The target is the bacterial divalent-cation tolerance protein CutA.

Target sequence: MNFLEVQTTFSSREEAEKVCKALIEERLAACVNLYDTRSMYWWKGMIEEEGEVIAVFKTSEDKYDALSIKLKELHSYEIPMIVAVPIVKGSREYLSWLEESLEQGV

Starting antibody Fv, with heavy and light chains each numbered sequentially: VH: EVHLQQSGPELVKPGASVKMSCKTSGYDFLKIGIHWMKQSHGKSLEWIGGINLSLGQTTYNQKFKVRATLTVGRSSSTAYMDLRSLTSEDSAVYYCVRPRNHQGKVEQVWGAGTTVTVSS VL: DIVLTQSPGSLTVSLGQRATISCRASESIDDTPFNFLHWYQQKPGQSPKLLIYRASRLAFGIPARFNGSGSGTDFALTINPVEADDVATYFCQQDSETLSTFGGGTKLEIK

The two are predicted to dock like this:
């Protein structure tokens, strides 16, 4: 079983909480961590800066496509950042919990 | 809610300078880019330039770069535009706007405009 | 610079009918995070109001009777049905990372 951290950002905490709750309820992720962050990017020859909320989902590789599709459907951004990083190591007990949590909604 | 409050109308003579303001208000914790637009009566809009309220970084439409200067009052969250060597062609409404274009999401807040009239 | 040519320059329609406004770009507009075509409504004495972004997406609070379409160099704004509140000038805008340009405008009037 291959596990992933999948990341996205939201423009507000309210949106982040609403969307993330929906994804957990559908068992598309075992949990999500939410962080306040400051994003910087180029626009109009300037660096734009804004506060965002980053969400880091803990999930499995076989859930990624469904998670990504649902996240795109719910996200207010037209081209949301949705990127995955492999979990190369984790404690045995935590990874067992992660796998079990993804299967409870069946 | 974000709001842009622009300074009042200006009546000036040819060759003078004008400095107009755009104060941001609301609970927005962002250090944002403010852009300026010119609209001559009965004509389309022209982009003048933009400024980052946090860093003071500027970008200009080359057409306006010689005569326009964008600045910020960081403590007051106010953007300023100084327009120099005015002619009758500078008579226009000048808007400040907060465009947001992040990951394909487009949102905008517009000021009500500052009318500049250049008359001899 | 990308030149935007709007047609017609003015348009008179009856209440309840369809209005269509055209915007043609001198170069293809790639729909990317950095390059968009937008539509604005401007009523007399007011600042411009975003109607449509990225050619076809409704801005917040804009009624569905406004519709944007097109790609590449040919774009259209359709208002159907036209209501009295729609009397305004409409602008298309090409918005890019470095330079933004606007069409010349189309004035909509009701017969």
């Amino acid at each position: 079983m291959n596990f992933l951290e999948v990341q996205t950002t939201f423009s507000s905490r309210e949106e982040a909480e609403k969307v993330c709750k929906a994804l957990i309820e559908e068992r598309l992720a075992a949990c999500v961590n939410l962080y306040d962050t400051r994003s910087m990017y180029w626009w109009k020859g300037m660096i734009e800066e804004e506060g965002e909320v980053i969400a880091v989902f803990k999930t499995s590789e076989d859930k990624y496509d469904a998670l990504s599709i649902k996240l795109k459907e719910l996200h207010s951004y037209e081209i949301p950042m949705i990127v995955a990083v492999p979990i190369v190591k984790g404690s045995r007990e935590y990874l067992s919990w992660l796998e079990e949590s993804l299967e409870q909604g069946v | 809610e974000v709001h842009l409050q622009q300074s009042g109308p200006e009546l000036v003579k040819p060759g003078a300078s004008v400095k107009m303001s755009c104060k941001t208000s609301g609970y927005d914790f962002l250090k944002i880019g403010i852009h300026w637009m010119k609209q001559s009566h009965g004509k389309s809009l022209e982009w003048i330039g933009g400024i980052n309220l946090s860093l003071g970084q500027t970008t200009y439409n080359q057409k306006f770069k010689v005569r326009a200067t964008l600045t910020v009052g960081r403590s007051s969250s106010t953007a300023y535009m100084d327009l120099r060597s005015l002619t009758s062609e500078d008579s226009a409404v000048y808007y400040c706007v907060r465009p947001r274009n992040h990951q394909g999401k487009v949102e905008q807040v517009w000021g009500a405009g500052t009318t500049v009239t250049v008359s001899s | 610079d990308i030149v935007l040519t709007q047609s017609p320059g003015s348009l008179t329609v009856s209440l309840g009918q369809r209005a269509t406004i055209s915007c043609r770009a001198s170069e293809s507009i790639d729909d990317t995070p950095f390059n968009f075509l937008h539509w604005y409504q401007q009523k007399p004495g007011q600042s411009p109001k975003l109607l449509i972004y990225r050619a076809s997406r409704l801005a917040f609070g804009i009624p569905a009777r406004f519709n944007g379409s097109g790609s590449g160099t040919d774009f259209a704004l359709t208002i159907n049905p036209v209501e009295a509140d729609d009397v305004a000038t409409y602008f298309c805008q090409q918005d890019s990372e470095t330079l933004s340009t606007f069409g010349g405008g189309t004035k909509l009037e009701i017969k």

All structures and outcomes here are computed predictions, not measurements of binding.

## Round 1: CDR-H3 and CDR-L3

The changes were heavy P99D and G104K, plus light S96G. Heavy P99 had no stable contact, heavy G104 grazed target E78 and I79, and light S96 made a backbone hydrogen bond to target K44. Together they were predicted to impair binding, and the starting design remained the template. No reliable bound structure emerged, leaving the cause unclear.

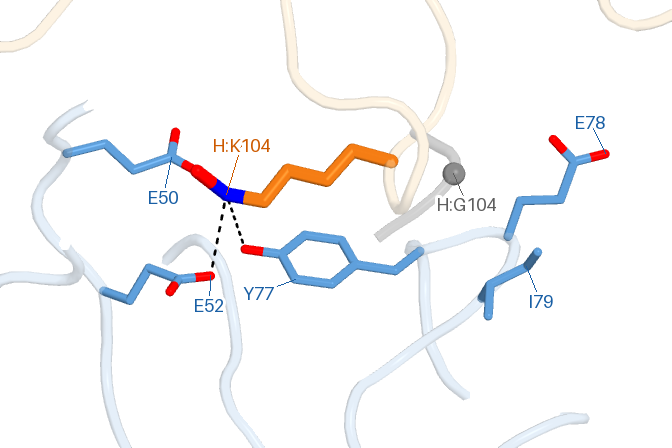
Heavy G104K is shown near target Y77, E78 and I79, with the old side chain gray, the new one orange and target residues blue. Throughout, dashed lines are the polar contacts of just the one model drawn; some don't hold up in repeat predictions, and the text doesn't count them.

## Round 2: all three heavy loops

Heavy F29Y, G50A and N101P were combined with light L99Q. Heavy F29 rested against target G51 and heavy N101 against target W43, while heavy G50 and light L99 brushed target M46 and K44, respectively. The predicted effect was negative, and the set was dropped. The complex could not be modelled reliably; proline may have distorted CDR-H3, but it was not tested alone.

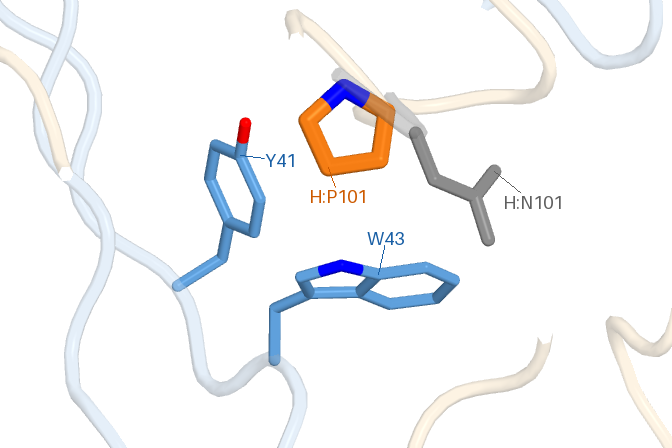
Heavy N101P is shown with target Y41 and W43.

## Round 3: around target K44 and E78

This round made heavy T58S and light Y53D, D95P and L99V. Light Y53, a framework residue, hydrogen-bonded to target E78, and light D95 formed a salt bridge with target K44. The other two made only marginal contact. A predicted loss left the template unchanged. There was no dependable model, but removing the lysine's charge partner and placing an acid near E78 were both plausible costs.

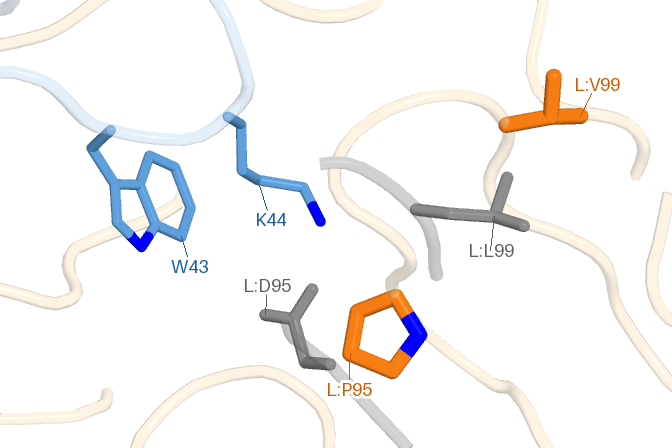
Light D95P and L99V are shown with target W43 and K44.

## Round 4: both second loops and CDR-H3

Heavy Q57D, T59A and R98F accompanied light R57L. Heavy Q57 and T59 lay against target M46 and hydrogen-bonded to the backbone of target I47 and K44, respectively. Heavy R98 skimmed target E50, and light R57 paired with target E78. The predicted loss was large, so none was kept. No credible complex formed; losing arginines against an acidic surface may have contributed.

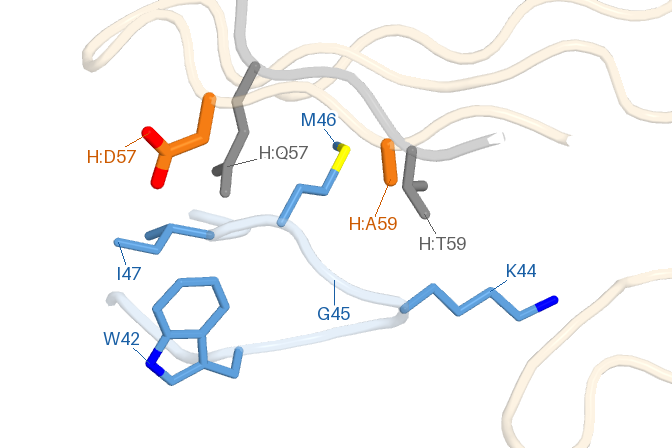
Heavy Q57D and T59A are shown with target K44, M46 and I47.

## Round 5: heavy position 31

Heavy K31D reversed a CDR-H1 charge that had only grazed target R38 and E49. It was predicted to improve binding and entered the template. D31 made a backbone-to-backbone hydrogen bond with target E49, despite their like charges, while heavy F29 and H102 lost packing against target G51 and E50, respectively. Removing a positive charge near target R38 may have let the loop settle against the strand.

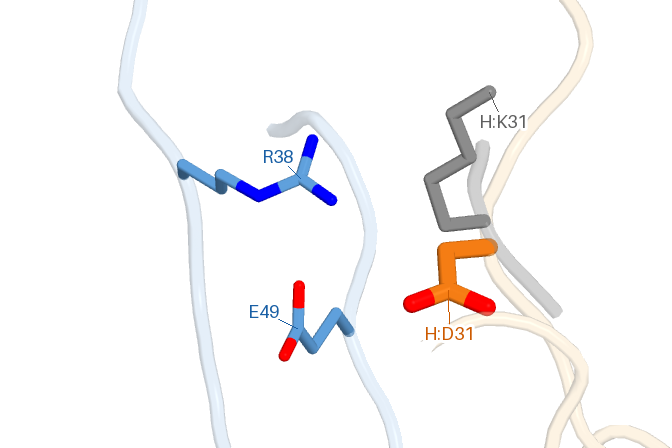
Heavy K31D is shown with target R38 and E49.

## Round 6: heavy position 105

Heavy K105L replaced a CDR-H3 lysine that hydrogen-bonded to target S76 and lay against it and Y77. The predicted effect was strongly negative, and lysine stayed. The variant had no trustworthy bound model. Leucine keeps some hydrocarbon surface, so the site probably needed lysine's reach or charged tip.

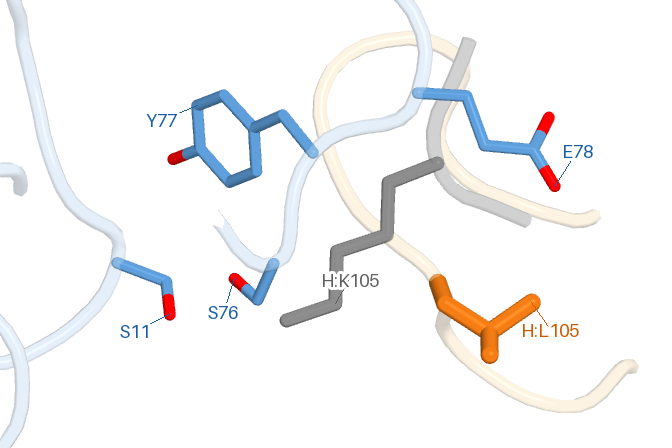
Heavy K105L is shown with target S76, Y77 and E78.

## Round 7: CDR-H1 and both third loops

Heavy D31S, G33A and Q103H came with light L99Y, at the fringe of target K44. Heavy D31 and G33 bonded through their backbones to target E49 and E48. Heavy Q103 lay against target Y77 and P80 and hydrogen-bonded to the backbone of target E78, I79 and M81. The set was predicted to impair binding severely and was discarded. No reliable structure resulted, though histidine may have fitted glutamine's niche poorly.

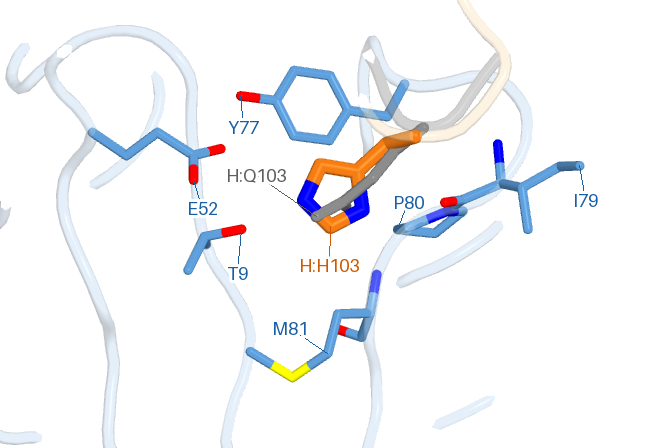
Heavy Q103H is shown with target Y77, I79, P80 and M81.

## Round 8: CDR-H2 and the light chain

Heavy N52Q and Q57M were joined by light F36E and S96A. Heavy N52 touched target M46 and bonded to the I47 backbone, while heavy Q57 now only skimmed both. Light F36 had no lasting contact, and light S96 made its backbone bond to target K44. The result was a predicted gain, and all four joined the template.

Heavy M57 packed against target W42, M46 and I47, a hydrophobic patch suited to methionine. Heavy Q52 made only glancing contact, and light E36 and A96 held none steadily. Elsewhere, heavy D31 gained a salt bridge with target R38, heavy I32 and P99 met target E50 and W43, respectively, and light Y53 lost its packing on target E78. Methionine was a plausible contributor, but was not isolated.

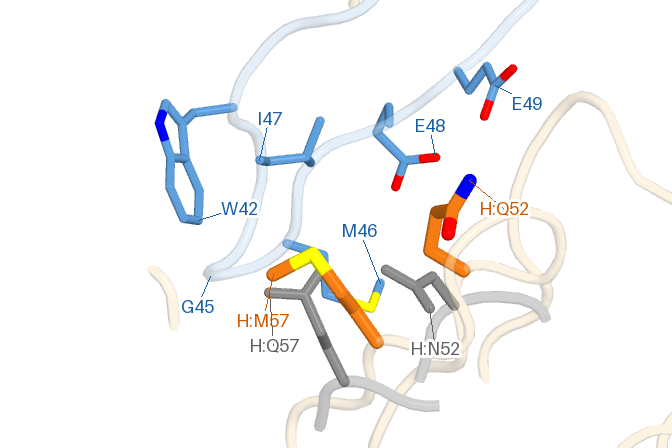
Heavy Q57M and N52Q are shown with target W42, M46 and I47.

## Round 9: both first loops and CDR-H3

Heavy G33S and K105L were made with light I29L. Heavy G33 had its backbone bond to target E48, heavy K105 leaned on target Y77, and light I29 had no stable contact. A large predicted loss ruled the set out. No dependable complex emerged, and K105L, already costly alone, may have been sufficient to explain it.

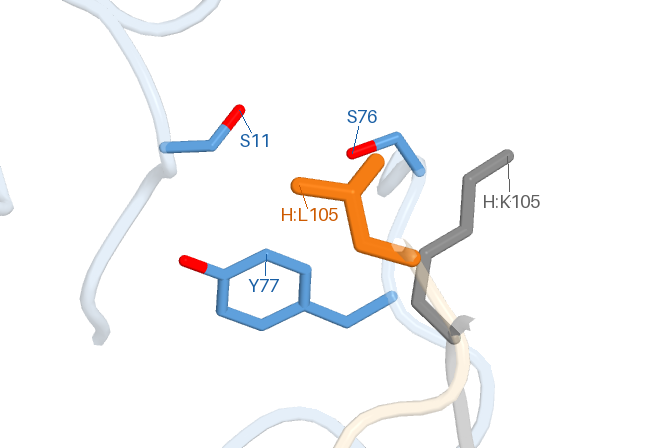
Heavy K105L is shown with target S11, S76 and Y77.

## Round 10: heavy positions 30 and 99, light 97

The changes were heavy L30D and P99I, plus light E97P. Heavy L30 brushed target E49, heavy P99 rested on target W43, and light E97 made a backbone bond to target K44. The predicted effect was positive, and this became the template.

Heavy D30 took over the target R38 salt bridge from heavy D31, packed against target E50 and bonded to the G51 backbone. Heavy I99 kept the W43 contact, while light P97 only grazed target K44 and G45. Hydrogen bonds appeared from heavy F29 to target R38 and heavy Q52 to target I47, and light A96 gained a backbone bond to target K44 as light T98 lost one. Aspartate likely suited this polar edge better than leucine, though the three changes shared the credit.

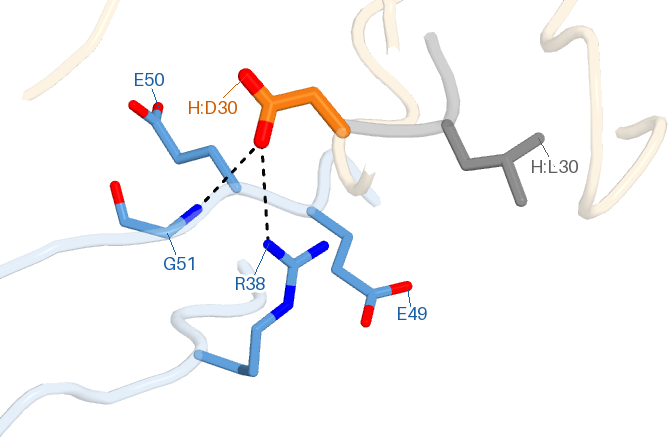
Heavy L30D is shown with target R38, E50 and G51.

## Round 11: heavy positions 52 and 57, light 96

Heavy Q52R and M57Q were paired with light A96S. Heavy Q52 touched target M46 and bonded to the I47 backbone, heavy M57 covered the hydrophobic patch, and light A96 bonded to target K44. Binding was predicted to be greatly impaired, and the template stood.

Heavy R52 formed a salt bridge with target E48, and light S96 kept the K44 bond. However, heavy Q57 lacked the target W42 contact, and heavy F29 and D30 lost their hold on target R38. The new charge pairs, including heavy R100 with target E52, apparently did not compensate.

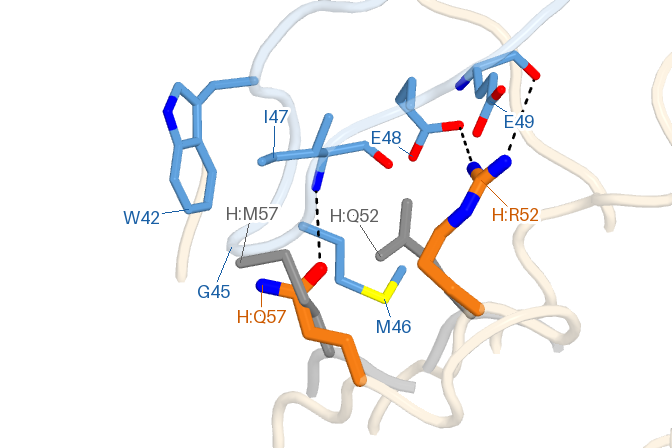
Heavy Q52R and M57Q are shown with target W42, M46, I47 and E48.

## Round 12: heavy position 51

Heavy I51L altered a CDR-H2 residue at the margin of target M46. The predicted effect was essentially neutral, and isoleucine was retained. Leucine made the same faint contact, as might be expected of a similar side chain. Light Y53 regained contact with target E78 without evident benefit.

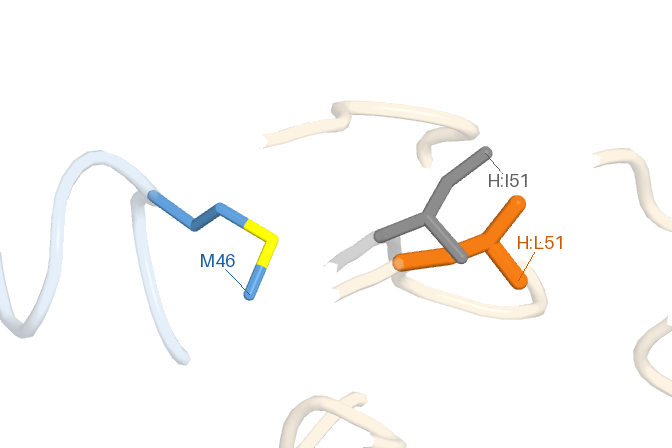
Heavy I51L is shown with target M46.

## Round 13: heavy loops and light position 96

Heavy D31N, T59R and R100T came with light A96S. Heavy D31 and light A96 made backbone bonds to target E49 and K44, and heavy T59 touched target M46. Heavy R100 lay against target E50 and Y77, forming a salt bridge with the former and a hydrogen bond with the latter. The set brought a large predicted loss and was rejected. Without a reliable model, the missing arginine was a suspect rather than an established cause.

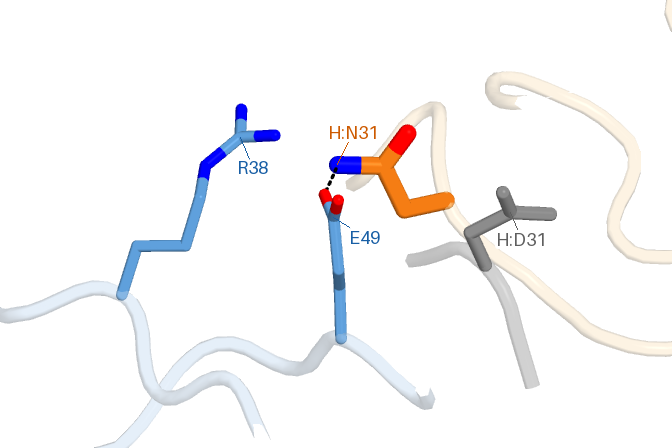
Heavy D31N is shown with target R38 and E49.

## Round 14: heavy position 100

Heavy R100A alone truncated the arginine spanning target E50 and Y77. It was predicted to impair binding sharply, so arginine stayed. No credible complex remained. Alanine, like threonine, lacks both the length and the charge, suggesting that R100 anchored CDR-H3.

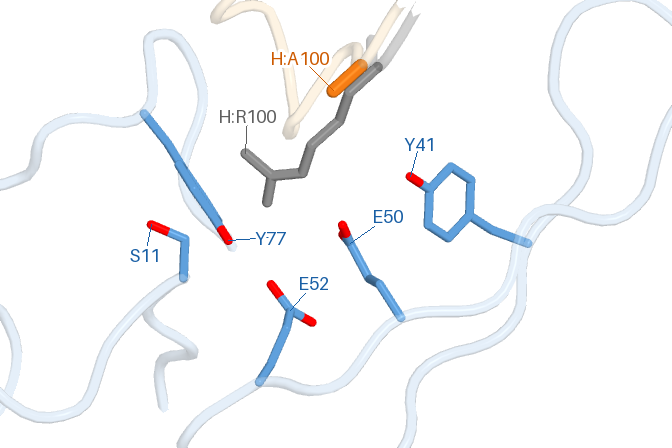
Heavy R100A is shown with target E50, E52 and Y77.

## Round 15: heavy positions 35, 50 and 57

This round made heavy H35I, G50M and M57Q. H35 lay against target K44, G50 skimmed target M46, and M57 covered target W42, M46 and I47. The predicted effect was strongly negative, and the template was kept. Heavy I35 met target W43 instead, and heavy M50 packed against target W43, K44 and M46, but heavy Q57 held only M46. Added bulk may have crowded the target's turn, and glutamine again covered less of the patch.

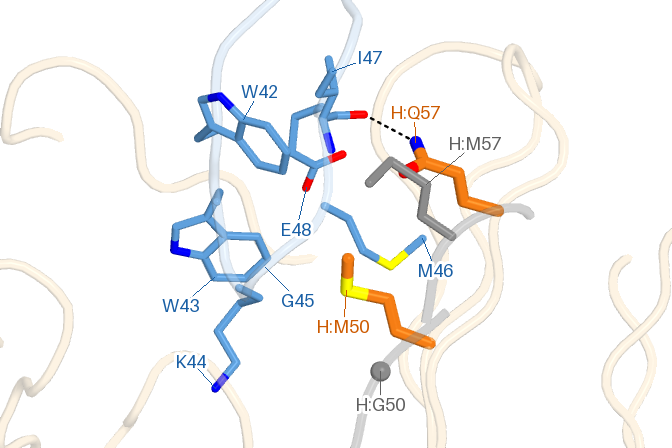
Heavy M57Q and G50M are shown with target W42, W43, K44 and M46.

## The final design

The best design came from round 10, with a confidently modelled interface and a large predicted gain over the start. It carried heavy L30D, K31D, N52Q, Q57M and P99I, and light F36E, S96A and E97P.

Final sequence: VH: EVHLQQSGPELVKPGASVKMSCKTSGYDFDDIGIHWMKQSHGKSLEWIGGIQLSLGMTTYNQKFKVRATLTVGRSSSTAYMDLRSLTSEDSAVYYCVRIRNHQGKVEQVWGAGTTVTVSS VL: DIVLTQSPGSLTVSLGQRATISCRASESIDDTPFNELHWYQQKPGQSPKLLIYRASRLAFGIPARFNGSGSGTDFALTINPVEADDVATYFCQQDAPTLSTFGGGTKLEIK

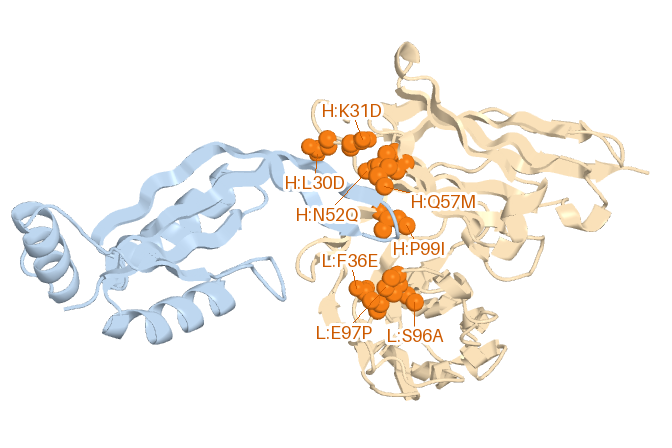
The final complex is shown with the target pale blue, the binder pale orange and side chains differing from the start as orange spheres.

## What the predictions favor

The clearest evidence, from single changes, favored long basic side chains at heavy R100, against target E50 and Y77, and heavy K105, against Y77, and aspartate over lysine at heavy 31. Combined changes supported aspartate at heavy 30 facing target R38 and methionine at heavy 57 over target W42, M46 and I47.

The final model also relied on CDR-H1 backbone bonds to target E48 and E49, and on heavy Q103 bonding along the target E78–M81 loop. Heavy I99 and N101 met target W43, while light D95 and R57 supplied opposite charges for target K44 and E78.

The predictions argued against shortening or neutralizing heavy R100 or K105. More tentatively, they disfavored returning heavy 57 to glutamine, enlarging heavy G33 or G50, and removing the light chain's charge pairs.